Tuning a minibinder against a Pelotomaculum protein

The target is a CXXX repeat peptide modification system protein from Pelotomaculum, or possibly one domain of it: MNKEKIGILTEEEKNKLEKLHHRKAALSELLMTLSDSNLTNDELDELRKKITIELEIATLDYDEWWKKHSQKYKWKSAINGRWLINDENEVFLTTSI

The starting design is a 91-residue minibinder: SEVERLFRAALKFLAAVKRRFRYIITRNGIIRDYSSEEAVREIFRIIIDVFEDLLEEMVEEIIARAPPEEREEIRREYEEALRRFREEVRR

The predicted pose of the binder on its target:
């Protein structure tokens, strides 16, 4: 695996990404565990609809963060490459060898 | 009451969420994107916050279809049920 530092984020930008990721993950897990309740079928259906809409929004917000910041900072990209962010807010382009 | 039943079901759901979080940490490397105990706790908090918001919406629907003279009592019942739910979250 080749790993190249291509940028850096402010703490605020990284914190926003983490919140978006955690909200997306939380909604996904909530949806998966909802059937383990004593809720009625009508209540379950209503909650699933609401959670599905929220998950769609959370997914769009997460994807928009990556699009916005890659455009803002003009991050280098590669075929089969991925962007990674470490604990020091450094952005890396990784490629499989 | 309808509010009491709803929150009893919510407590069963909370127990299921707690069990599932043990397994989330142990799935494959992609799931280890919850890269710390701190991240797992934050995700759990978000799940609880979202679920509380949804429960509030459901309670408001219960109140809206109730006779006007019953609405204040239903609100008091909701607030007590929510307090008990939050206490269980902390356990």
């Amino acid at each position: 695996m080749n790993k190249e530092k291509i940028g850096i984020l402010t703490e605020e930008e990284k914190n926003k990404l983490e919140k978006l990721h955690h909200r997306k993950a939380a909604l996904s897990e909530l949806l998966m565990t909802l059937s383990d309740s004593n809720l009625t079928n009508d209540e379950l259906d209503e909650l699933r609809k609401k959670i599905t809409i929220e998950l769609e929004i959370a997914t769009l917000d997460y994807d928009e963060w990556w699009k916005k910041h890659s455009q803002k900072y003009k991050w280098k990209s590669a075929i089969n490459g991925r962007w990674l962010i470490n604990d020091e807010n450094e952005v890396f382009l990784t490629t499989s060898i | 009451s309808e509010v009491e039943r709803l929150f009893r079901a919510a407590l069963k759901f909370l127990a299921a969420v707690k069990r599932r979080f043990r397994y989330i940490i142990t799935r494959n490397g992609i799931i280890r994107d919850y890269s710390s105990e701190e991240a797992v706790r934050e995700i759990f908090r978000i799940i609880i916050d979202v679920f509380e918001d949804l429960l509030e919406e459901m309670v408001e629907e219960i109140i809206a279809r109730a006779p006007p003279e019953e609405r204040e009592e239903i609100r008091r019942e909701y607030e007590e049920a929510l307090r008990r739910f939050r206490e269980e979250v902390r356990r």

The site spans two target helices and the loop between them, roughly His22 to Glu54. It offers a nonpolar patch, including Ala26, Leu27, Leu30 and Leu34, bordered by charged residues such as Glu29, Asp36, Glu43 and Lys50. The binder faces it with its first two helices and their connecting loop.

Every structure and binding effect described here is predicted by computation, not measured. Each trial mutates the binder and compares it with the incumbent, the best design so far.

Trial 1. What does Arg20Tyr + Tyr34Met do to the starting design?

Result: The pair is computed to be strongly unfavorable. In the incumbent, Arg20 on the first helix forms a salt bridge with target Glu29 and touches Met32, while Tyr34 in the loop rests on target Ala25. The variant cannot be placed reliably, so its contacts are unknown, but a neutral tyrosine could not keep that salt bridge.

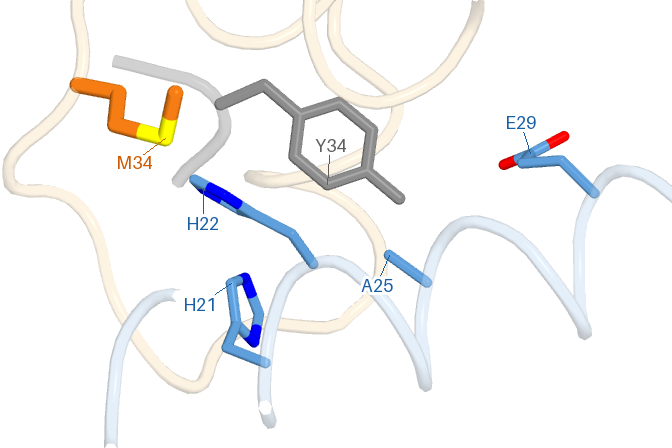
Tyr34Met overlaid on the incumbent's pose near target His22, Ala25 and Glu29, with the old side chain gray, the new one orange and target residues blue. Here and below, any dashes link polar atoms that lie close in one sampled model; the text counts only contacts that most of the models share.

Trial 2. How does Leu6Arg + Ile43Leu fare?

Result: It is computed to be very unfavorable, and its position on the target is uncertain. Leu6 only grazes target Leu39 and Glu43, whereas Ile43 on the second helix sits against target His22 and Ala26. Adding charge at the first position or moving the side-chain branch at the second could be responsible.

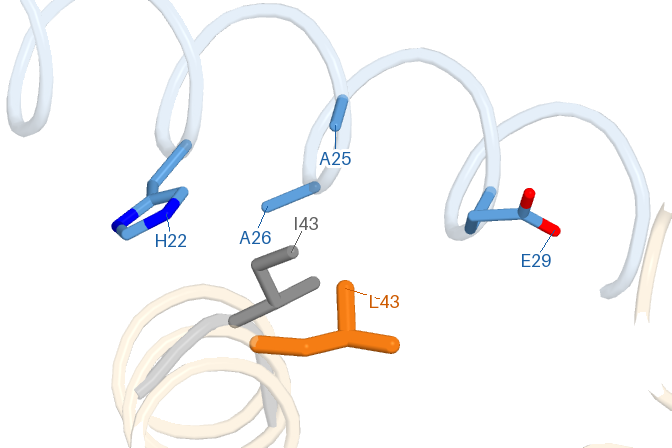
Ile43Leu overlaid on the incumbent's pose, beside target His22, Ala25, Ala26 and Glu29.

Trial 3. What about Asp33Glu + Val50Ala?

Result: These mutations are computed to be highly unfavorable, with no dependable docking. Asp33 in the loop has no stable contact, but Val50 meets target Leu27 and Leu30. Alanine may leave a gap in that nonpolar contact.

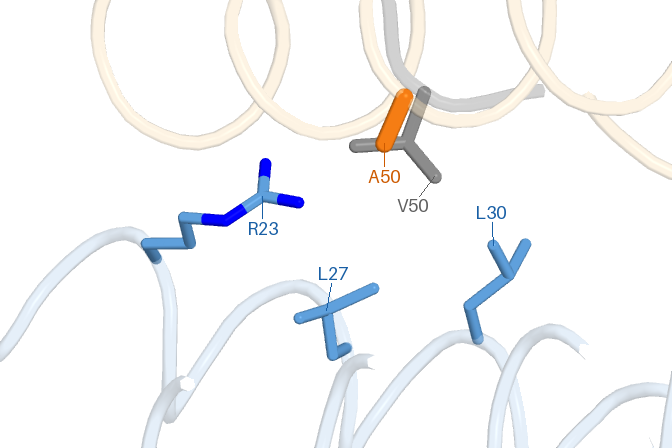
Val50Ala with target Arg23, Leu27 and Leu30.

Trial 4. Does Glu42Phe + Ile43Met help?

Result: No, it is computed to be unfavorable. Both original residues lean on target His22, and Ile43 also reaches Ala26. The variant's placement is too doubtful to show why two nonpolar replacements do worse here.

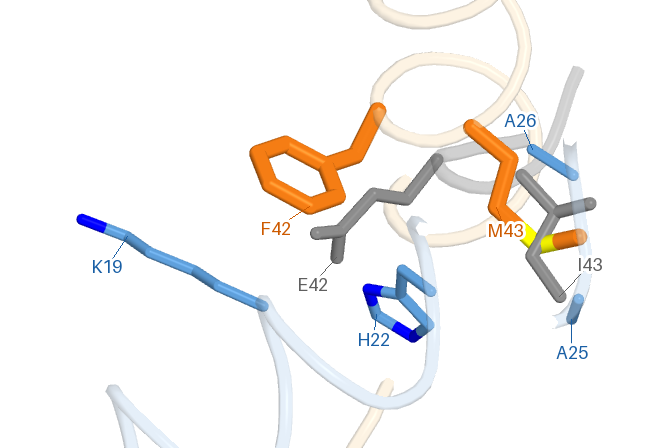
Glu42Phe + Ile43Met near target Lys19, His22, Ala25 and Ala26.

Trial 5. What comes of Leu6Lys + Tyr34Arg?

Result: The outcome is computed to be strongly unfavorable, and the binding mode is unresolved. Positive charges replace a leucine at the interface edge and the ring lying on target Ala25. Nearby acidic target residues apparently do not guarantee that added positive charge will pay.

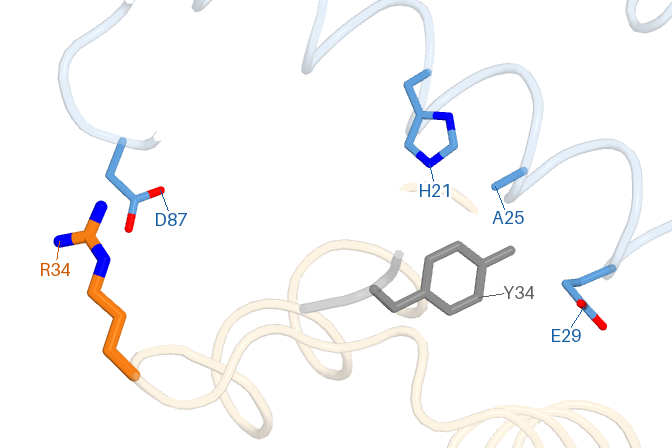
Tyr34Arg overlaid on the incumbent's pose, near target His21, Ala25, Glu29 and Asp87.

Trial 6. How does Leu6Ile + Asp33Pro compare?

Result: This combination is computed to be unfavorable. Ile6 brushes target Leu39 and Glu43 as leucine does, and position 33 still has no lasting contact. Elsewhere, binder Glu57 gains packing against target Lys50, while binder Arg27 loses its salt bridge to target Glu29. The effect may be indirect, perhaps through a stiffer loop.

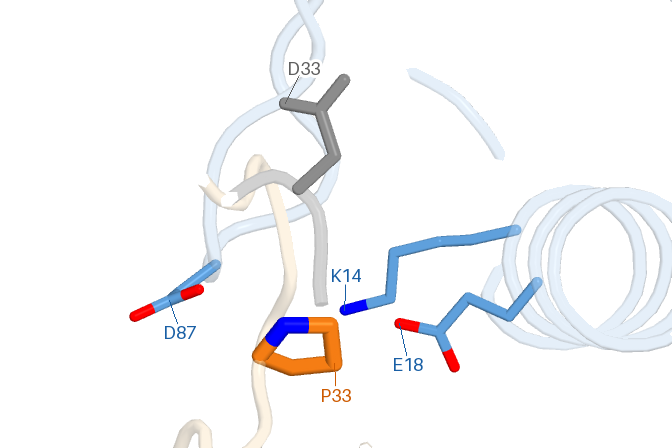
Asp33Pro with target Lys14, Glu18 and Asp87, the old binder overlaid on the new pose.

Trial 7. What happens with Ala39Val + Glu42Pro?

Result: The change is computed to be unfavorable. Ala39 lightly touches target His22 and Glu42 rests against it, but neither replacement holds a contact. The binder shifts, again gaining packing between its Glu57 and target Lys50 and losing its Arg27 bridge to target Glu29. Proline, lacking a backbone amide hydrogen, may disturb the second helix.

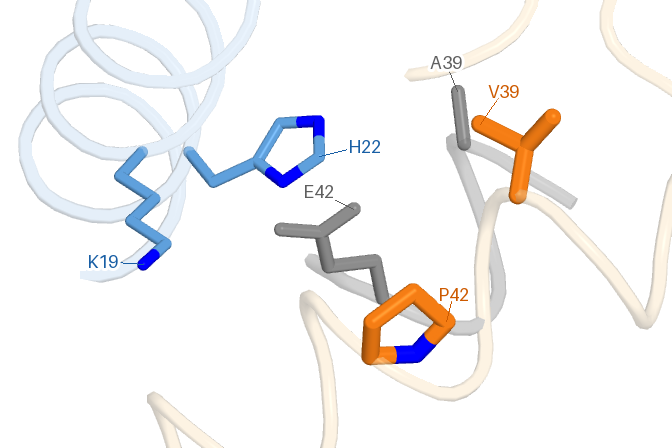
Ala39Val + Glu42Pro beside target Lys19 and His22.

Trial 8. Is Arg20Tyr + Ile47Trp an improvement?

Result: It is computed to be severely unfavorable, with no trustworthy arrangement of the complex. Ile47, on the second helix, fits against target Ala26 and Leu30, where tryptophan may be too bulky. The loss of Arg20's charge could also explain the result.

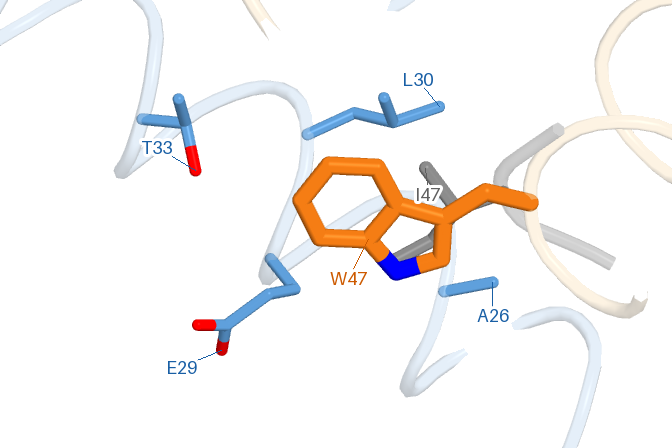
Ile47Trp among target Ala26, Glu29, Leu30 and Thr33.

Trial 9. Where does Ile46Leu + Phe51Trp land?

Result: The pair is computed to be unfavorable. Ile46 lies against target His22, Arg23 and Ala26, and Phe51 skims target Leu30, Leu34 and Leu47. Both replacements stay hydrophobic, so shape or size may be the problem, though the variant's pose is too uncertain to tell.

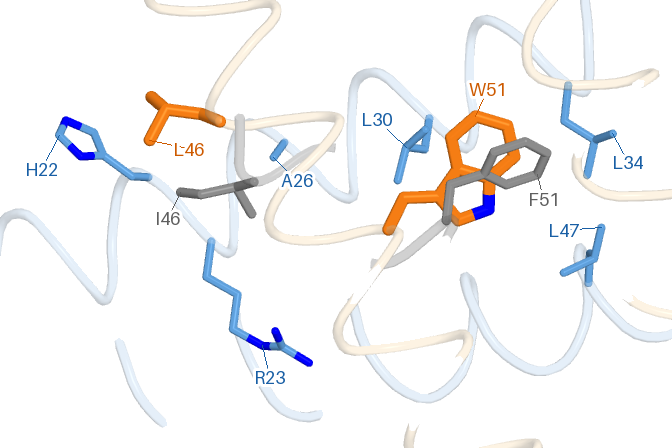
Ile46Leu + Phe51Trp with target His22, Arg23, Ala26, Leu30, Leu34 and Leu47.

Trial 10. What is the effect of Arg20Glu + Glu57Gln?

Result: It is computed to be strongly unfavorable, and no clear binding mode emerges. Both original residues form salt bridges, Arg20 with target Glu29 and Glu57 with target Lys50. Glutamate would be expected to turn the first attraction into repulsion, and glutamine removes the charge from the second.

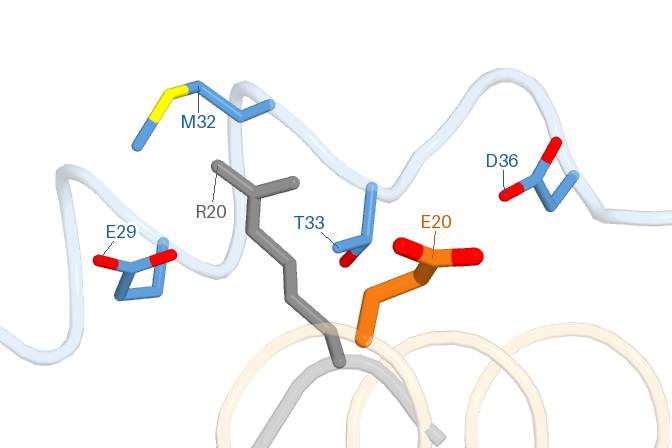
Arg20Glu overlaid on the incumbent's pose, near target Glu29, Met32, Thr33 and Asp36.

Trial 11. What does Val17Ile + Ile43Phe do?

Result: This pair is computed to be favorable and becomes the incumbent. On the first helix, Val17 only brushes target Thr33, while the longer Ile17 reaches target Leu30. Phe43 keeps target Ala26 and trades His22 for Ala25 and Glu29. Those small alanines plausibly leave room for a broad ring, though neither mutation is tested alone.

The binder also shifts. Its Arg20 adds a salt bridge to target Asp36, its Ile47 reaches target Glu29, and its Val50 reaches target Ala26. In exchange, binder Ile24 and Arg27 let go of target Glu29, and binder Ile46 leaves target Arg23.

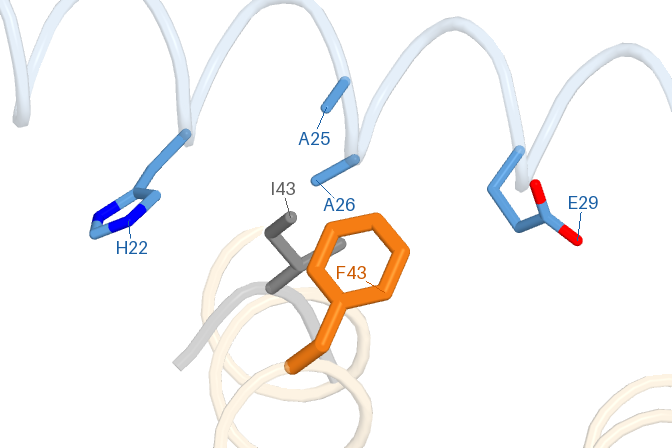
Ile43Phe with target His22, Ala25, Ala26 and Glu29.

Trial 12. How does Leu6Val + Val50Leu fare on this incumbent?

Result: The variant is computed to be very unfavorable and cannot be docked with any certainty. Leu6 has no regular target contact by now, while Val50 nestles against target Ala26 and Leu27. With alanine also part of a losing pair, position 50 may need something close to valine's size.

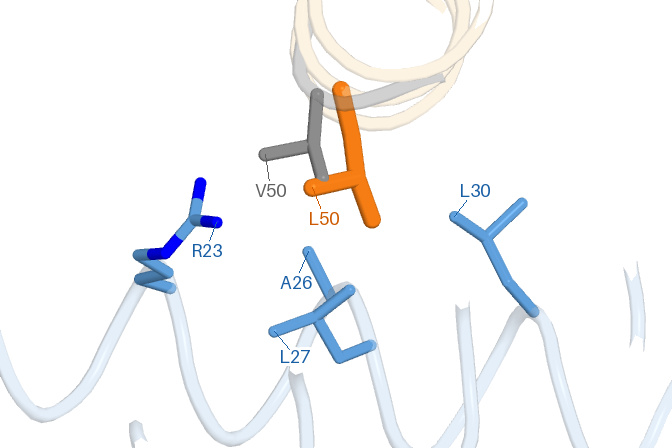
Val50Leu overlaid on the incumbent's pose, near target Arg23, Ala26, Leu27 and Leu30.

Trial 13. What about Ile17Thr + Glu61Tyr?

Result: Together they are computed to be strongly unfavorable. The smaller, polar Thr17 gives up isoleucine's contact with target Leu30 and merely grazes Thr33. Glu61, on the second helix, forms a salt bridge with target Lys50 in the incumbent, but Tyr61 finds no steady partner. Either loss could matter.

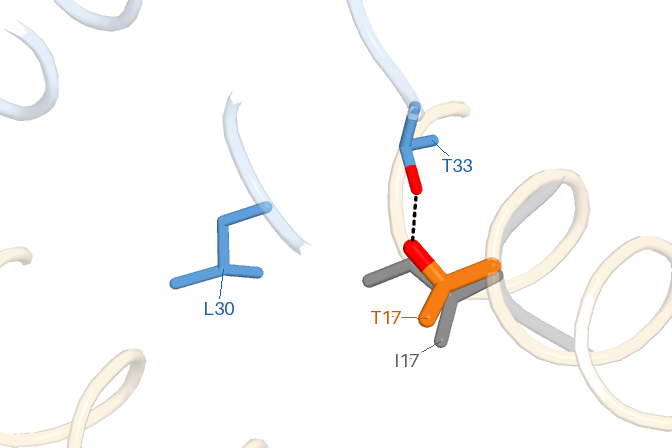
Ile17Thr beside target Leu30 and Thr33.

Trial 14. What comes of Phe13Leu + Ile47Val?

Result: The two are computed to be favorable and carry forward into a new incumbent. Leu13, on the first helix, retains phenylalanine's contacts with target Thr33 and Leu34 but drops Leu30 and Ile51. Val47 touches target Ala26, Glu29 and Leu30 just as isoleucine does. Binder Arg8 gains packing against target Glu43 and binder Ile17 against target Thr33, while binder Glu57 loses packing against target Lys50. Smaller side chains may let the helices settle better, but the contacts do not fully explain the gain.

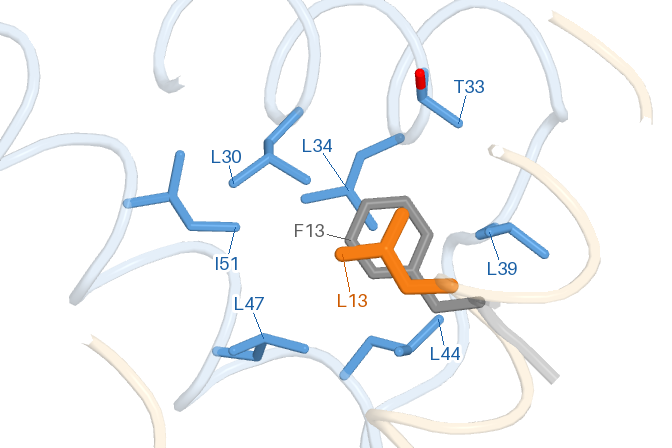
Phe13Leu with target Leu30, Thr33, Leu34 and Ile51.

Trial 15. Does Arg20Tyr + Leu54Asp help?

Result: It is computed to be highly unfavorable, leaving the pose in doubt. Arg20 now bridges target Glu29 and Asp36 and touches Thr33, and tyrosine cannot supply its charge. Leu54, on the second helix, lies against target Leu27, Lys50 and Glu54. Aspartate there would put negative charge beside a leucine and a glutamate, probably a poor match for both.

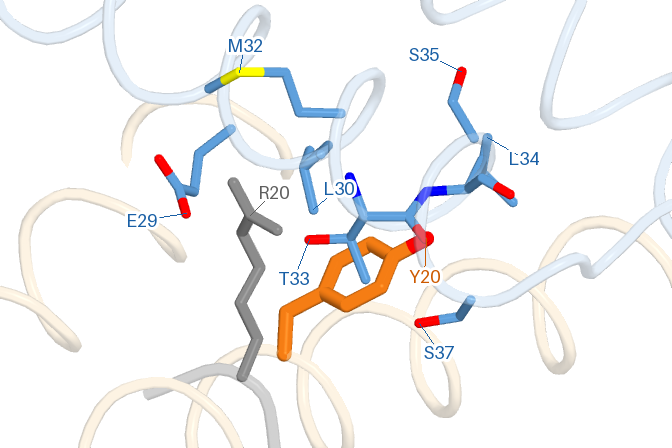
Arg20Tyr overlaid on the incumbent's pose, near target Glu29, Met32 and Thr33.

Trial 16. How does Leu54Ala + Met58Phe compare?

Result: This combination is computed to be strongly unfavorable. Ala54 keeps only target Lys50, losing Leu27 and Glu54. Met58 lies along target Glu46, Leu47 and Lys50, whereas Phe58 meets Glu43 and Glu46. The binder moves: its Arg5 replaces Arg8 as the partner of target Glu43, its Ala9 swaps that glutamate for target Leu39, and its Leu13 gains target Ser37. Losing contact with the target leucines is a plausible cause of the drop.

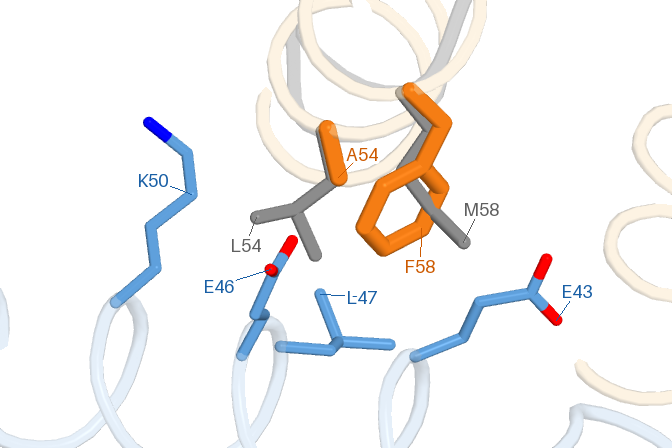
Leu54Ala + Met58Phe with target Glu43, Glu46, Leu47 and Lys50, the old binder overlaid on the new pose.

The best design comes from trial 14 and carries Phe13Leu + Val17Ile + Ile43Phe + Ile47Val. It is computed to be far more favorable than the start, with a confidently predicted interface.

Its sequence is: SEVERLFRAALKLLAAIKRRFRYIITRNGIIRDYSSEEAVREFFRIVIDVFEDLLEEMVEEIIARAPPEEREEIRREYEEALRRFREEVRR

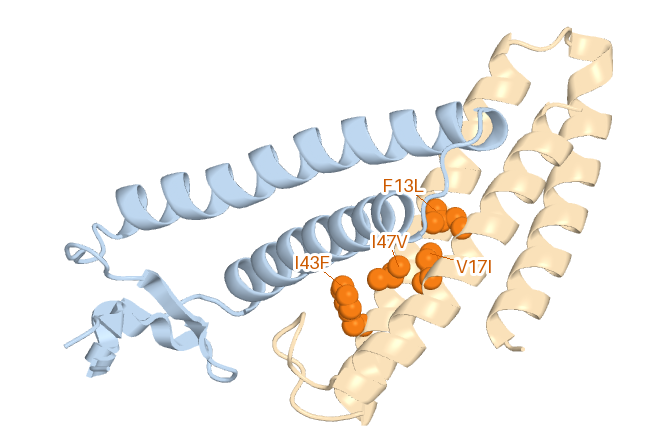
The final complex, with the target pale blue, the binder pale orange and side chains that differ from the start as orange spheres.

So what does this target want? Every trial pairs mutations, so single-position preferences remain inferences. The predictions favor a closely fitted nonpolar center: binder Leu13, Ile17, Val47, Val50 and Phe51 over the stretch from target Ala26 to Leu34, and an aromatic Phe43 over target Ala25 and Ala26. Binder Ile46 covers target His22, while the long, nonpolar Leu54 and Met58 reach target Leu27 and Leu47, respectively.

Around that center, the predictions favor complementary charges. Binder Arg20 pairs with target Glu29 and Asp36, binder Arg32 with target Glu29, binder Arg8 and Lys12 with target Glu43, and binder Glu57 and Glu61 with target Lys50. They argue against removing the positive charge at binder position 20, placing polar residues at 17 or 54, shrinking 54, resizing 50, crowding 47, or putting proline at 33 or 42.